The target is an LPS-assembly lipoprotein from an unclassified Anderseniella bacterium; proteins of this family help put lipopolysaccharide into the outer membrane. The sequence used here may be a single domain of it. The binder meets it on a face built mainly from one helix, with neighbouring strands, a short loop and part of a second helix at the edges.

Target sequence: MRSFALVGLLALSACGYQPLYATNDDGSSVSQKLAEVNVAQQSDRVSQLVRNEIVSSTRPVGTQAQDRYYLKLQAKGDAQTLIDTQDTVHRRLAYNLTTKFQLVDAATSNVVFSGQAFSRVPYDRLDASFANVQARVNAEEQAAKQVGQEVRTRLAAFLATN

The binder is a minibinder, a small protein of four helices, and it begins as follows.

Starting binder sequence: SHDDEEEEEELLYAFVLKAIDNPNMLKRIISYAEQQNDPEVKEAIKKVRAAKKSGDRKKQVEAFKELIKLLDKKFDEEQ

Here is the predicted structure of the unmutated complex.
């Protein structure tokens, strides 16, 4: 009896399998991965503003996604004088916002991506108490928006290639 | 009299009236002021909250005006 048929069947099996090298997901897949990011709760106002900007673009209302990642944020802001003239009440300042971030894999607790985002928003100080308070508050909010957008963009870039 | 200080005070008063009647504007300024973690600012916030609870518009205008001037002074002293 012929034992050679068993060897032939094994040979056919080996030829039928192709290596599965698939390209990474396209841009639509990145949106799904971003929705799997849980941005950690924040305790201070500026950090909360940064969080709000990120969440508004990654988890629209009604989104259901598992928490595959946690994003940790640490925001720190300060004001810096750019132009100071001694004989005028007018000063030009900048509000600087630096936000360090870490993307943590929820299953392993490992940091898989980290970085730092920066925003600098110029504003003027004039001879008007109301205008000065508003300009400062507006600069802080604009800086938080810019940092939040930058963090989201960098998260998207990371998730598109990993 | 019509000097620059009188114009600033008139503008401040108009802003304060708008802020008292706009809960989002009031919340925004108070939230910002709390972050300064400054004893003098904390006292000014207490006065604003007490005036708001009382319902007395004159007290609300004066308390919030004082808070705005204090915040502006603190920003001026930053360096």
């Amino acid at each position: 009896m012929r034992s050679f048929a068993l060897v032939g069947l094994l040979a056919l099996s080996a030829c039928g399998y192709q290596p599965l090298y698939a390209t990474n997901d396209d841009g639509s897949s990145v949106s799904q991965k971003l929705a799997e990011v849980n941005v950690a709760q924040q305790s201070d106002r500026v950090s909360q503003l940064v969080r709000n900007e990120i969440v508004s673009s990654t988890r629209p209302v009604g989104t259901q996604a598992q928490d595959r990642y946690y994003l940790k944020l640490q925001a720190k802001g300060d004001a810096q004088t750019l132009i100071d003239t001694q004989d005028t009440v007018h000063r030009r300042l900048a509000y600087n916002l630096t936000t360090k971030f870490q993307l943590v894999d929820a299953a392993t607790s490992n940091v898989v991506f980290s970085g730092q985002a920066f925003s600098r928003v110029p504003y003027d100080r004039l001879d008007a108490s109301f205008a000065n308070v508003q300009a400062r508050v507006n600069a802080e909010e604009q800086a938080a928006k810019q940092v939040g957008q930058e963090v989201r963009t960098r998260l998207a870039a990371f998730l598109a290639t990993n | 009299s019509h000097d620059d200080e009188e114009e600033e005070e008139e503008l401040l008063y108009a802003f304060v009236l708008k802020a008292i009647d706009n809960p989002n504007m009031l919340k925004r300024i108070i939230s910002y002021a709390e972050q300064q973690n400054d004893p003098e600012v904390k006292e000014a916030i207490k006065k604003v909250r007490a005036a708001k609870k009382s319902g007395d518009r004159k007290k609300q205008v004066e308390a919030f005006k004082e808070l705005i001037k204090l915040l502006d002074k603190k920003f001026d002293e930053e360096q």

What does this face offer? Along the target's main helix lie Phe130, Val133 and Val137, which are greasy, with Ser129, Asn132, Arg136, Asn138, Glu140 and Glu141 among them. Arg91 and Arg125 add positive charge from the strands, and Arg45 does so from the other helix. The starting binder answers with helix 4, where Ile68, Leu71 and Phe75 cover greasy surface while Asp72, Asp76 and Glu78 pair with arginines. Helix 1 brings Glu8 to Ser129 and Phe15 to Phe130. Helix 2 brings Arg28 to Asn138 and Glu141, Tyr32 to Val137 and Glu140, and Gln35 to Arg45.

Both the structures and the binding outcomes described here are calculated by computer; none has been measured in a laboratory.

Let us begin on helix 4. Is predicted binding to the target diminished in the Ile68→Gly variant? Yes, diminished, and the best design so far remains the starting one. Binder Ile68 rests against the target's Ser129, Phe130 and Val133. Glycine has no side chain, and only faint contact with those residues is left. Binder Phe15, Met25 and Ile29 pick up new contacts nearby, on Ala131, Gln134 and Phe130. A likely reason for the decline is the greasy surface lost at position 68 itself.

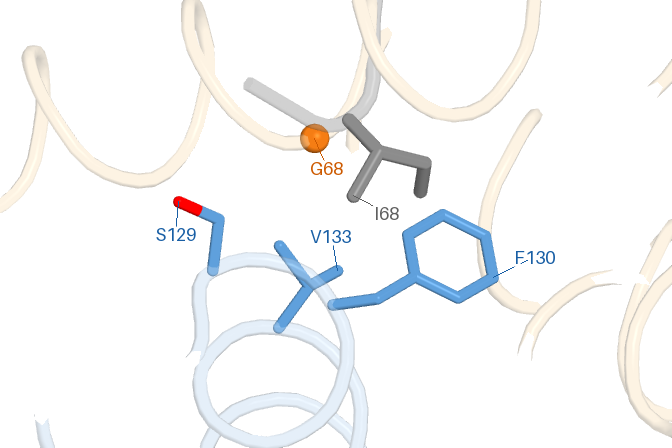
Ile68→Gly in the binder, old side chain gray and new residue orange, with the target's Ser129, Phe130 and Val133 in blue. In every panel, a dashed line is a polar contact in that particular model; only those that persist from model to model count as bonds in the text.

Now helix 2. Might the Tyr32→Phe variant be expected to bind the target more poorly? No; predicted binding is about the same, and the best design so far is kept. Binder Tyr32 lies against the target's Val137 and Glu140 and hydrogen-bonds to Glu140. Phenylalanine is the same ring without the hydroxyl, so that bond goes; the ring now touches Arg45 and Val137. Perhaps the hydrogen bond contributes little, or the new contact with Arg45 makes up for it.

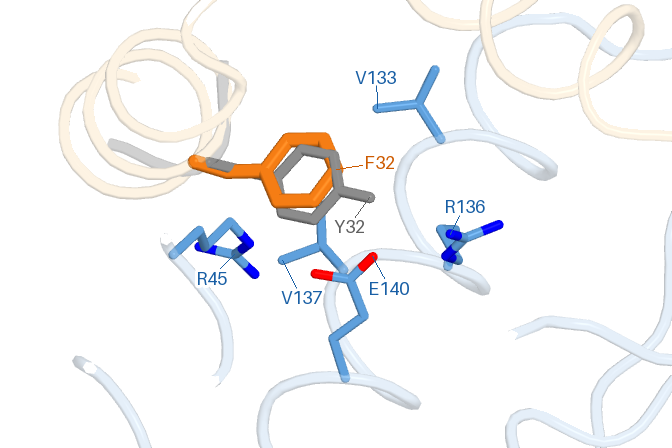
Tyr32→Phe in the binder, with the old binder laid onto the new pose, beside the target's Arg45, Val133, Arg136, Val137 and Glu140.

If you tried Glu8→Asp in the binder, on helix 1, what outcome for binding would you anticipate? Essentially no change is predicted, so the best design so far stands. Glu8 hydrogen-bonds to the target's Ser129, but its negative charge also sits close to Asp127, which is negative too. Aspartate is one carbon shorter and keeps the charge. It bonds to both the side chain and the backbone of Ser129, and the close approach to Asp127 is no longer seen. The likely reading is that either acid can serve Ser129.

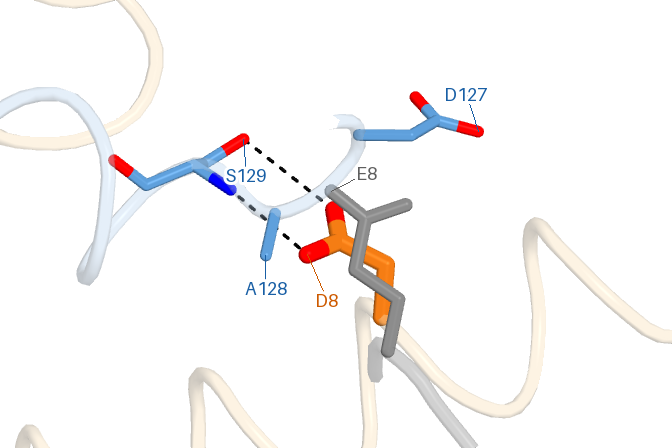
Glu8→Asp in the binder, facing the target's Asp127, Ala128 and Ser129.

Is Glu8→Tyr deleterious to predicted binding of the target? Yes, severely so, and the change is not carried forward. Here the acid that hydrogen-bonds to the target's Ser129 gives way to a large aromatic ring with no charge. The model no longer settles on a trustworthy placement of the binder, so there are no new contacts to interpret. Since aspartate is tolerated at this position, the loss of the acid, the added bulk or both may be to blame.

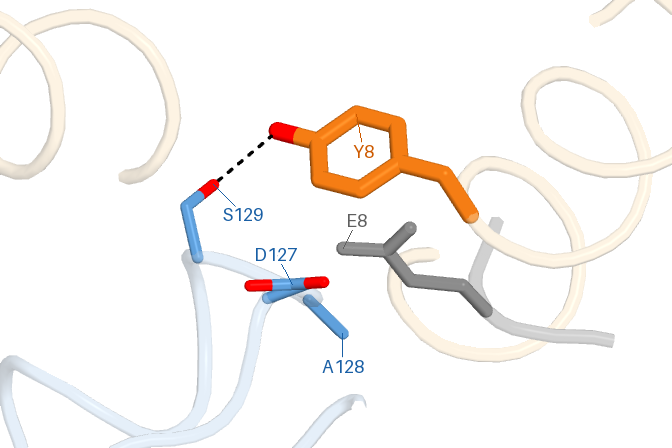
Glu8→Tyr in the binder, shown with the target's Asp127, Ala128 and Ser129.

Next, the loop at the binder's far end. Is predicted binding diminished in the Gln79→Glu variant? No, it is undiminished, though not improved either, and the best design so far stays. Gln79 makes only slight contact with the target's Thr81 and Arg91. Glutamate, being negative, forms salt bridges with Arg91 and Arg125, lies against Leu93 and hydrogen-bonds to Tyr123. Why is there no gain from so much? Possibly because binder Asp76 already pairs with the same two arginines, leaving less for a second acid to add.

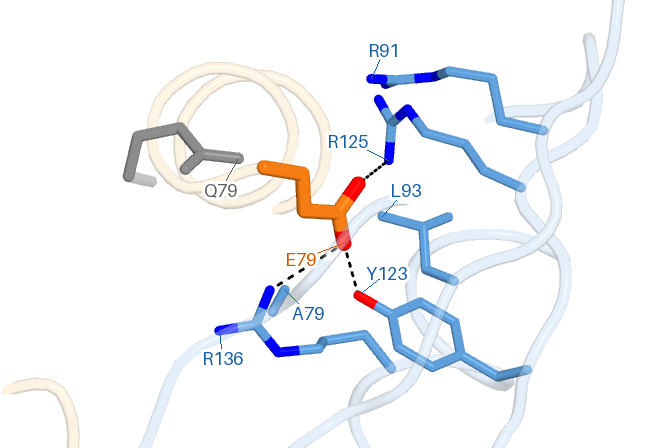
Gln79→Glu in the binder, with the old binder laid onto the new pose, near the target's Ala79, Arg91, Leu93, Tyr123, Arg125 and Arg136.

Might the Asp72→Glu variant be expected to bind the target more poorly? Yes, far poorer binding is predicted, and the change is dropped. Asp72 is busy: it forms a salt bridge with the target's Arg125, its backbone hydrogen-bonds to that same arginine, and it also hydrogen-bonds to Ser129 and Asn132. Glutamate carries the same charge on a side chain one carbon longer, yet the model finds no reliable pose for the complex. Charge is unchanged, so the extra length is the likelier problem.

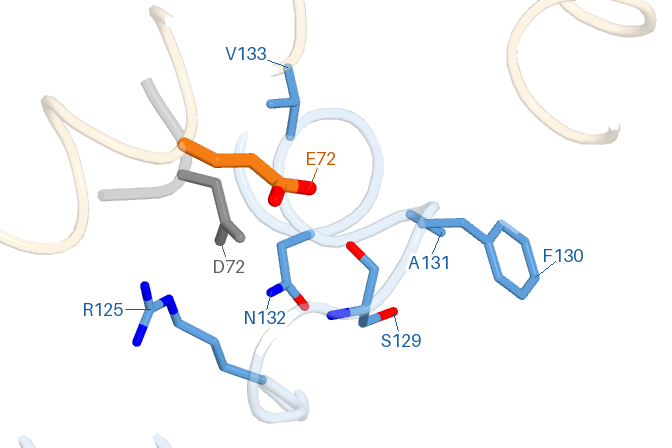
Asp72→Glu in the binder, beside the target's Arg125, Ser129, Phe130, Ala131, Asn132 and Val133.

Back to position 68, now with a side chain as greasy as the old one. If you tried Ile68→Leu in the binder, what outcome for binding would you anticipate? A decline is predicted, and isoleucine stays in the best design so far. Leucine keeps its contact with the target's Val133 but loses those with Ser129 and Phe130, although binder Leu12 now reaches Phe130. The two side chains have the same number of carbons, branched differently, so shape as well as greasiness seems to matter here.

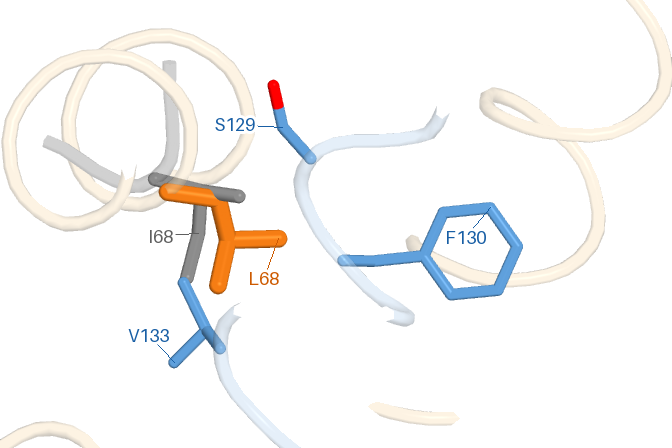
Ile68→Leu in the binder, against the target's Ser129, Phe130 and Val133.

Is Ile68→Ser deleterious to predicted binding of the target? Yes, deleterious; the best design so far does not change. Serine is small and polar. It still touches the target's Ser129 and Phe130, but contact with Val133 is gone from this position. Binder Ile29 takes up contact with Val133, Phe64 with Phe130 and Met25 with Gln134, while Tyr32 loses its hydrogen bond to Glu140. The probable cause is that a short polar group covers greasy surface less well than isoleucine.

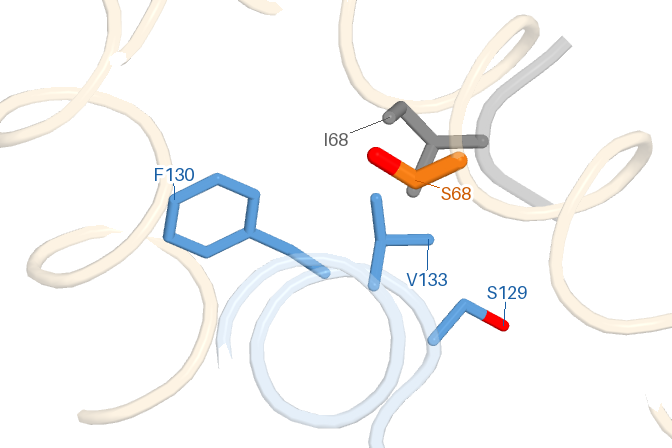
Ile68→Ser in the binder, against the target's Ser129, Phe130 and Val133.

Helix 1 holds a large aromatic residue, Phe15, pressed against the target's Phe130. Is predicted binding diminished in the Phe15→Gly variant? No; it is greatly enhanced, and this variant becomes the best design so far. Glycine leaves almost no contact with Phe130 at position 15. In exchange, binder Ile29 now meets Phe130, Tyr32 touches Arg136 and Gln35 touches Asp44. Some polar contacts go: Tyr32 no longer bonds to Glu140, nor Asp72 to Ser129. One plausible reading is that removing the bulky ring lets helix 2 sit better against the target.

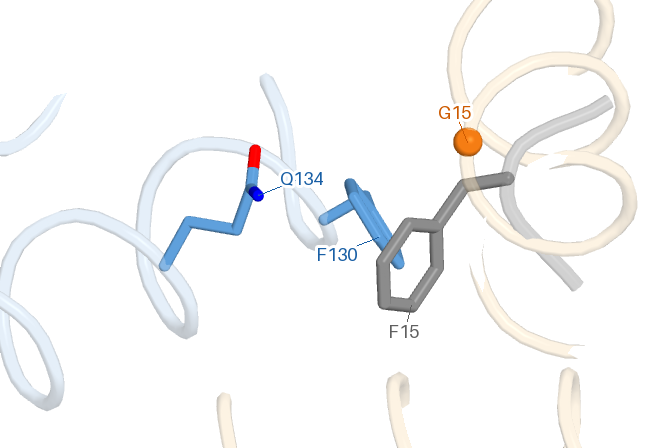
Phe15→Gly in the binder, near the target's Phe130 and Gln134.

From here on, every change is made in the design that carries Gly15. Might the Leu71→Met variant be expected to bind the target more poorly? Yes, poorer binding is predicted, and leucine stays. Both side chains are greasy, and both rest on the target's Val133, so the local contact looks much the same. Elsewhere, binder Arg28 comes near the target's Arg45, like charge facing like, and Gln35 loses touch with Asp44, while Asp72 regains a hydrogen bond to Ser129. These mixed shifts do not clearly explain the decline.

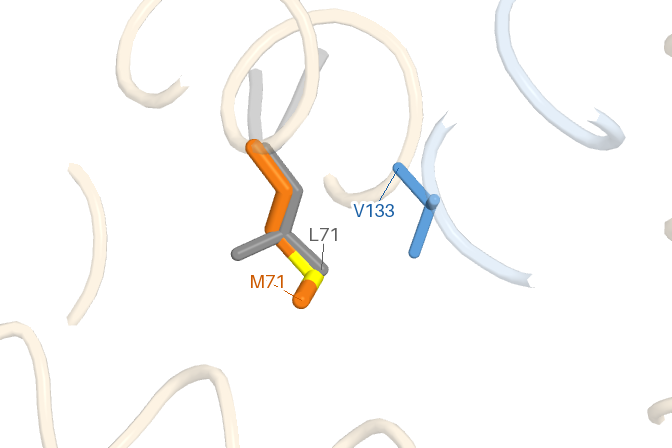
Leu71→Met in the binder, against the target's Val133.

Val16, beside the new glycine, makes only slight contact with the target's Phe130. If you tried Val16→Tyr in the binder, what outcome for binding would you anticipate? A decline is predicted, so the best design so far keeps its valine. The tyrosine does reach Phe130, ring to ring, and binder Phe64 joins it there. On the same helix, however, Glu8 loses its hydrogen bonds to Ser129 and its contact with Ala128. Perhaps the larger side chain shifts helix 1, and the aromatic contact does not repay what Glu8 gives up.

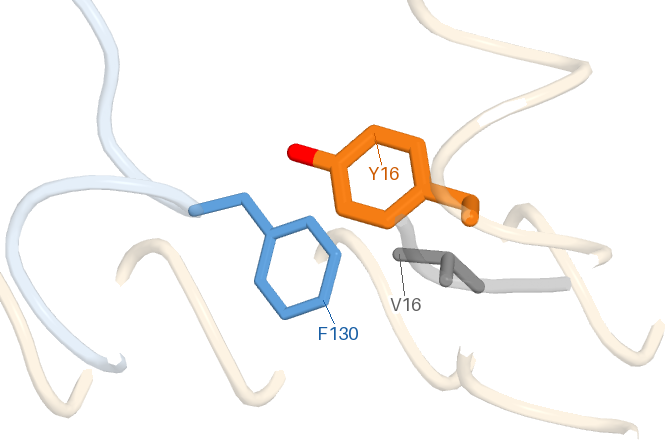
Val16→Tyr in the binder, beside the target's Phe130.

Is Ile68→Arg deleterious to predicted binding of the target? Yes, strongly, and isoleucine is retained. This swaps a greasy side chain lying on the target's Ser129, Phe130 and Val133 for a long, positively charged one. The model gives no dependable placement for the complex, so the new contacts cannot be read. A charge set against greasy surface is a likely cause, all the more so with the target's own Arg125 in the neighbourhood.

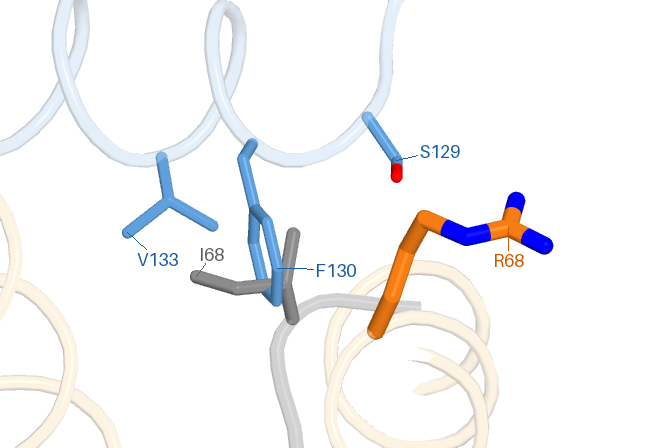
Ile68→Arg in the binder, with the target's Ser129, Phe130 and Val133.

On helix 2, Ser31 lies at the fringe of the interface, just brushing the target's Arg45. Is predicted binding diminished in the Ser31→Asp variant? No, it is undiminished, with nothing gained, and serine stays in the best design so far. One might hope that a negative charge would pair with Arg45. In the model it does not: aspartate touches the arginine as lightly as serine did. With the contacts so little altered, a flat result is no surprise.

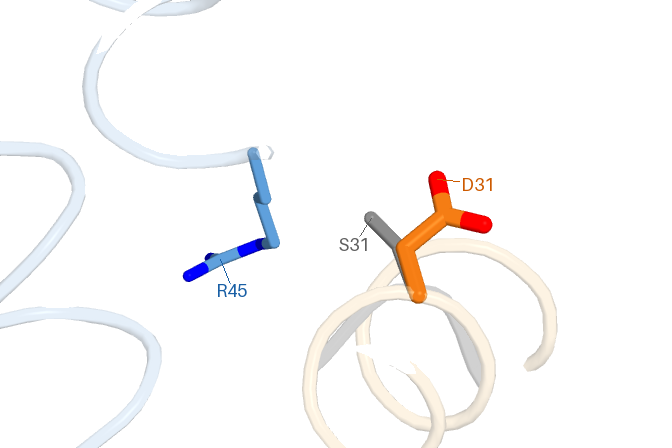
Ser31→Asp in the binder, near the target's Arg45.

How much side chain can position 15 bear, now that it holds glycine? Might the Gly15→Ala variant be expected to bind the target more poorly? Yes, poorer binding is predicted, and glycine remains. Alanine adds a single methyl group, which does touch the target's Phe130. Meanwhile binder Tyr32 loses Arg136, and Gln35 loses both Asp44 and its hydrogen bond to the backbone of Arg45. It seems that even this small addition on helix 1 costs helix 2 some of its hold.

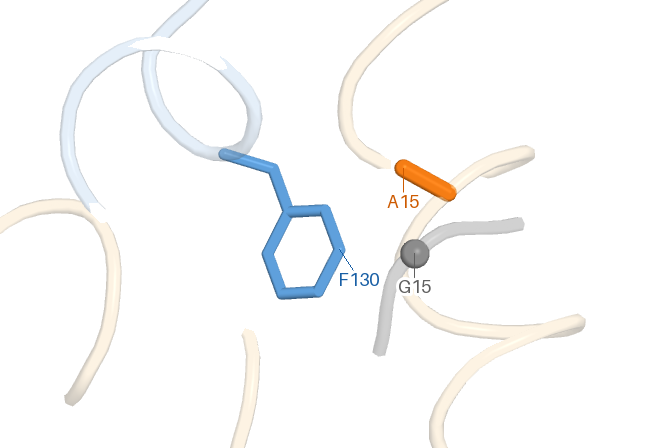
Gly15→Ala in the binder, beside the target's Phe130.

If you tried Met25→Tyr in the binder, what outcome for binding would you anticipate? A decline is predicted, and the best design so far is unaltered. Met25 lies on the target's Phe130; tyrosine keeps that contact and adds Gln134. Yet its neighbours on helix 2 lose ground: Arg28 leaves Val137, Ile29 leaves Phe130 and Tyr32 leaves Arg136. The larger, more rigid ring may hold this helix away from contacts it made before.

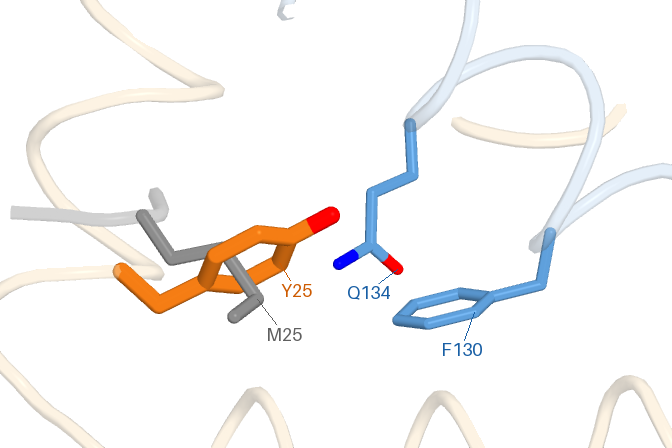
Met25→Tyr in the binder, against the target's Phe130 and Gln134.

Tyr32 now spreads over the target's Arg45, Arg136, Val137 and Glu140. Is Tyr32→Leu deleterious to predicted binding of the target? No; it is advantageous, a plain improvement, and leucine is carried forward with Gly15 as the best design so far. Leucine is smaller and touches only Arg136 and Val137. Around it, binder Ser31 gains a hydrogen bond to Arg45 and Gln35 gains one to Glu140, though Gln35 gives up Asp44 and its bond to the backbone of Arg45. A compact, greasy side chain may give these polar neighbours room.

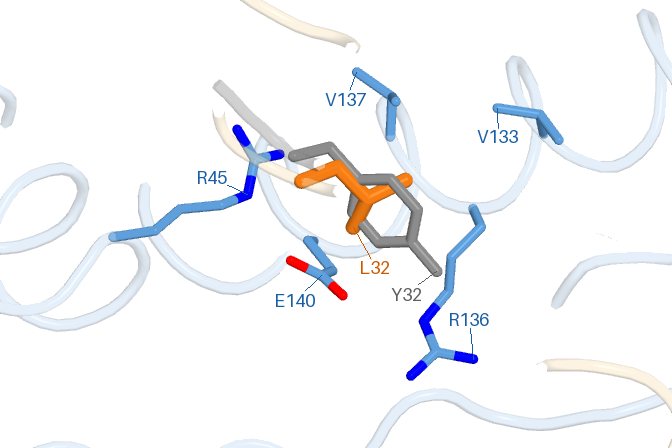
Tyr32→Leu in the binder, near the target's Arg45, Val133, Arg136, Val137 and Glu140.

Would a ring do as well there without the hydroxyl? Is predicted binding diminished in the Leu32→Phe variant? No, it is undiminished, but since it is no better, leucine stays. Phenylalanine restores broad contact with the target's Arg45, Arg136, Val137 and Glu140. The hydrogen bonds from Ser31 to Arg45 and from Gln35 to Glu140 disappear, while Gln35 returns to Asp44 and the backbone of Arg45. The wider contact and the lost bonds may roughly cancel.

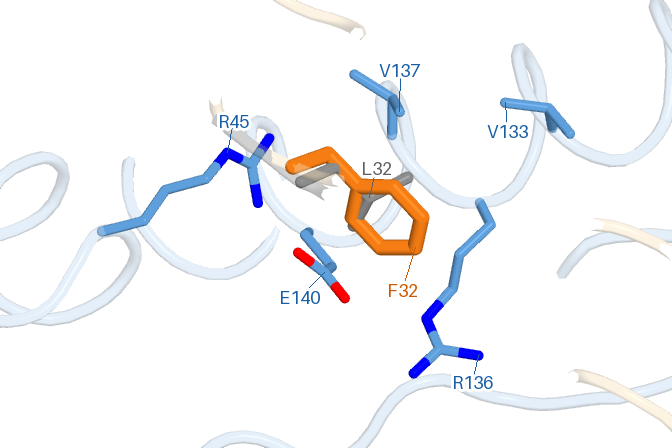
Leu32→Phe in the binder, near the target's Arg45, Val133, Arg136, Val137 and Glu140.

Might the Ser31→Thr variant be expected to bind the target more poorly? Yes, poorer binding is predicted, and serine is kept. Threonine retains a hydroxyl and adds a methyl group. It lies against the target's Arg45 but no longer hydrogen-bonds to it, and binder Gln35 exchanges its bond to Glu140 for contacts with Asp44 and the backbone of Arg45. The added methyl probably disturbs a polar arrangement that serine fits.

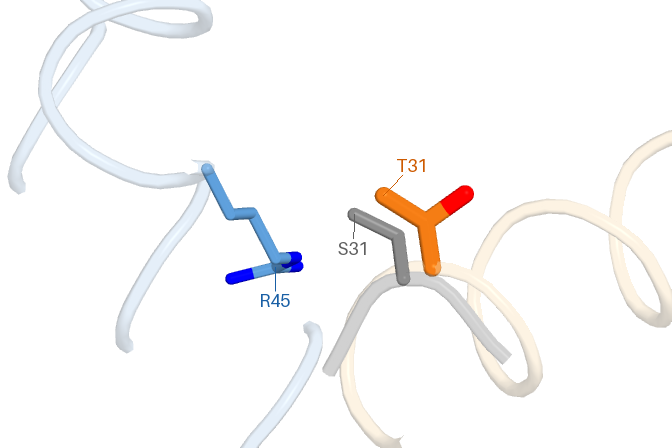
Ser31→Thr in the binder, beside the target's Arg45.

The overall best is therefore the starting binder with Phe15→Gly/Tyr32→Leu, predicted to bind far better than the start.

Final binder sequence: SHDDEEEEEELLYAGVLKAIDNPNMLKRIISLAEQQNDPEVKEAIKKVRAAKKSGDRKKQVEAFKELIKLLDKKFDEEQ

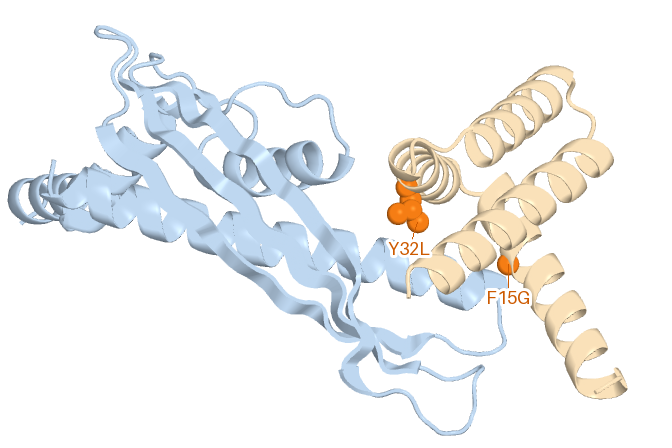
The whole final complex, target pale blue and binder pale orange, with the changed side chains at positions 15 and 32 as orange spheres.

So what does this target want from a binder? At its greasy centre, Phe130 and Val133, the predictions favor isoleucine at position 68: glycine, serine and leucine all fare worse there, and arginine far worse. Leucine at position 71 is preferred to methionine, though the contacts do not show why.

Around that centre, acids matter. Position 72 calls for aspartate, close to Arg125, Ser129 and Asn132; glutamate is predicted to fail badly. Position 8 accepts either acid opposite Ser129, but not tyrosine. At position 79 a further acid brings no predicted gain. Asp76 and Glu78, which pair with arginines, and Arg28, which pairs with Glu141, look useful from their contacts, but no trial tests them.

Where helices 1 and 2 approach Phe130, the predictions warn against bulk. Position 15 favors glycine over both alanine and phenylalanine, and tyrosine is unwelcome at positions 16 and 25, even though it touches Phe130 from both. Position 32, by Arg136 and Val137, suits a greasy side chain: once Gly15 is in place, leucine improves on tyrosine and phenylalanine matches leucine, although in the starting design phenylalanine merely equals tyrosine. Next to it, position 31 favors small serine over threonine, while aspartate, tried before Leu32 was present, makes no difference.

The broader lesson is to judge a change by the whole interface. Several changes here add a contact where they are made and are still predicted to weaken binding, while the largest predicted gain comes from taking a contact away.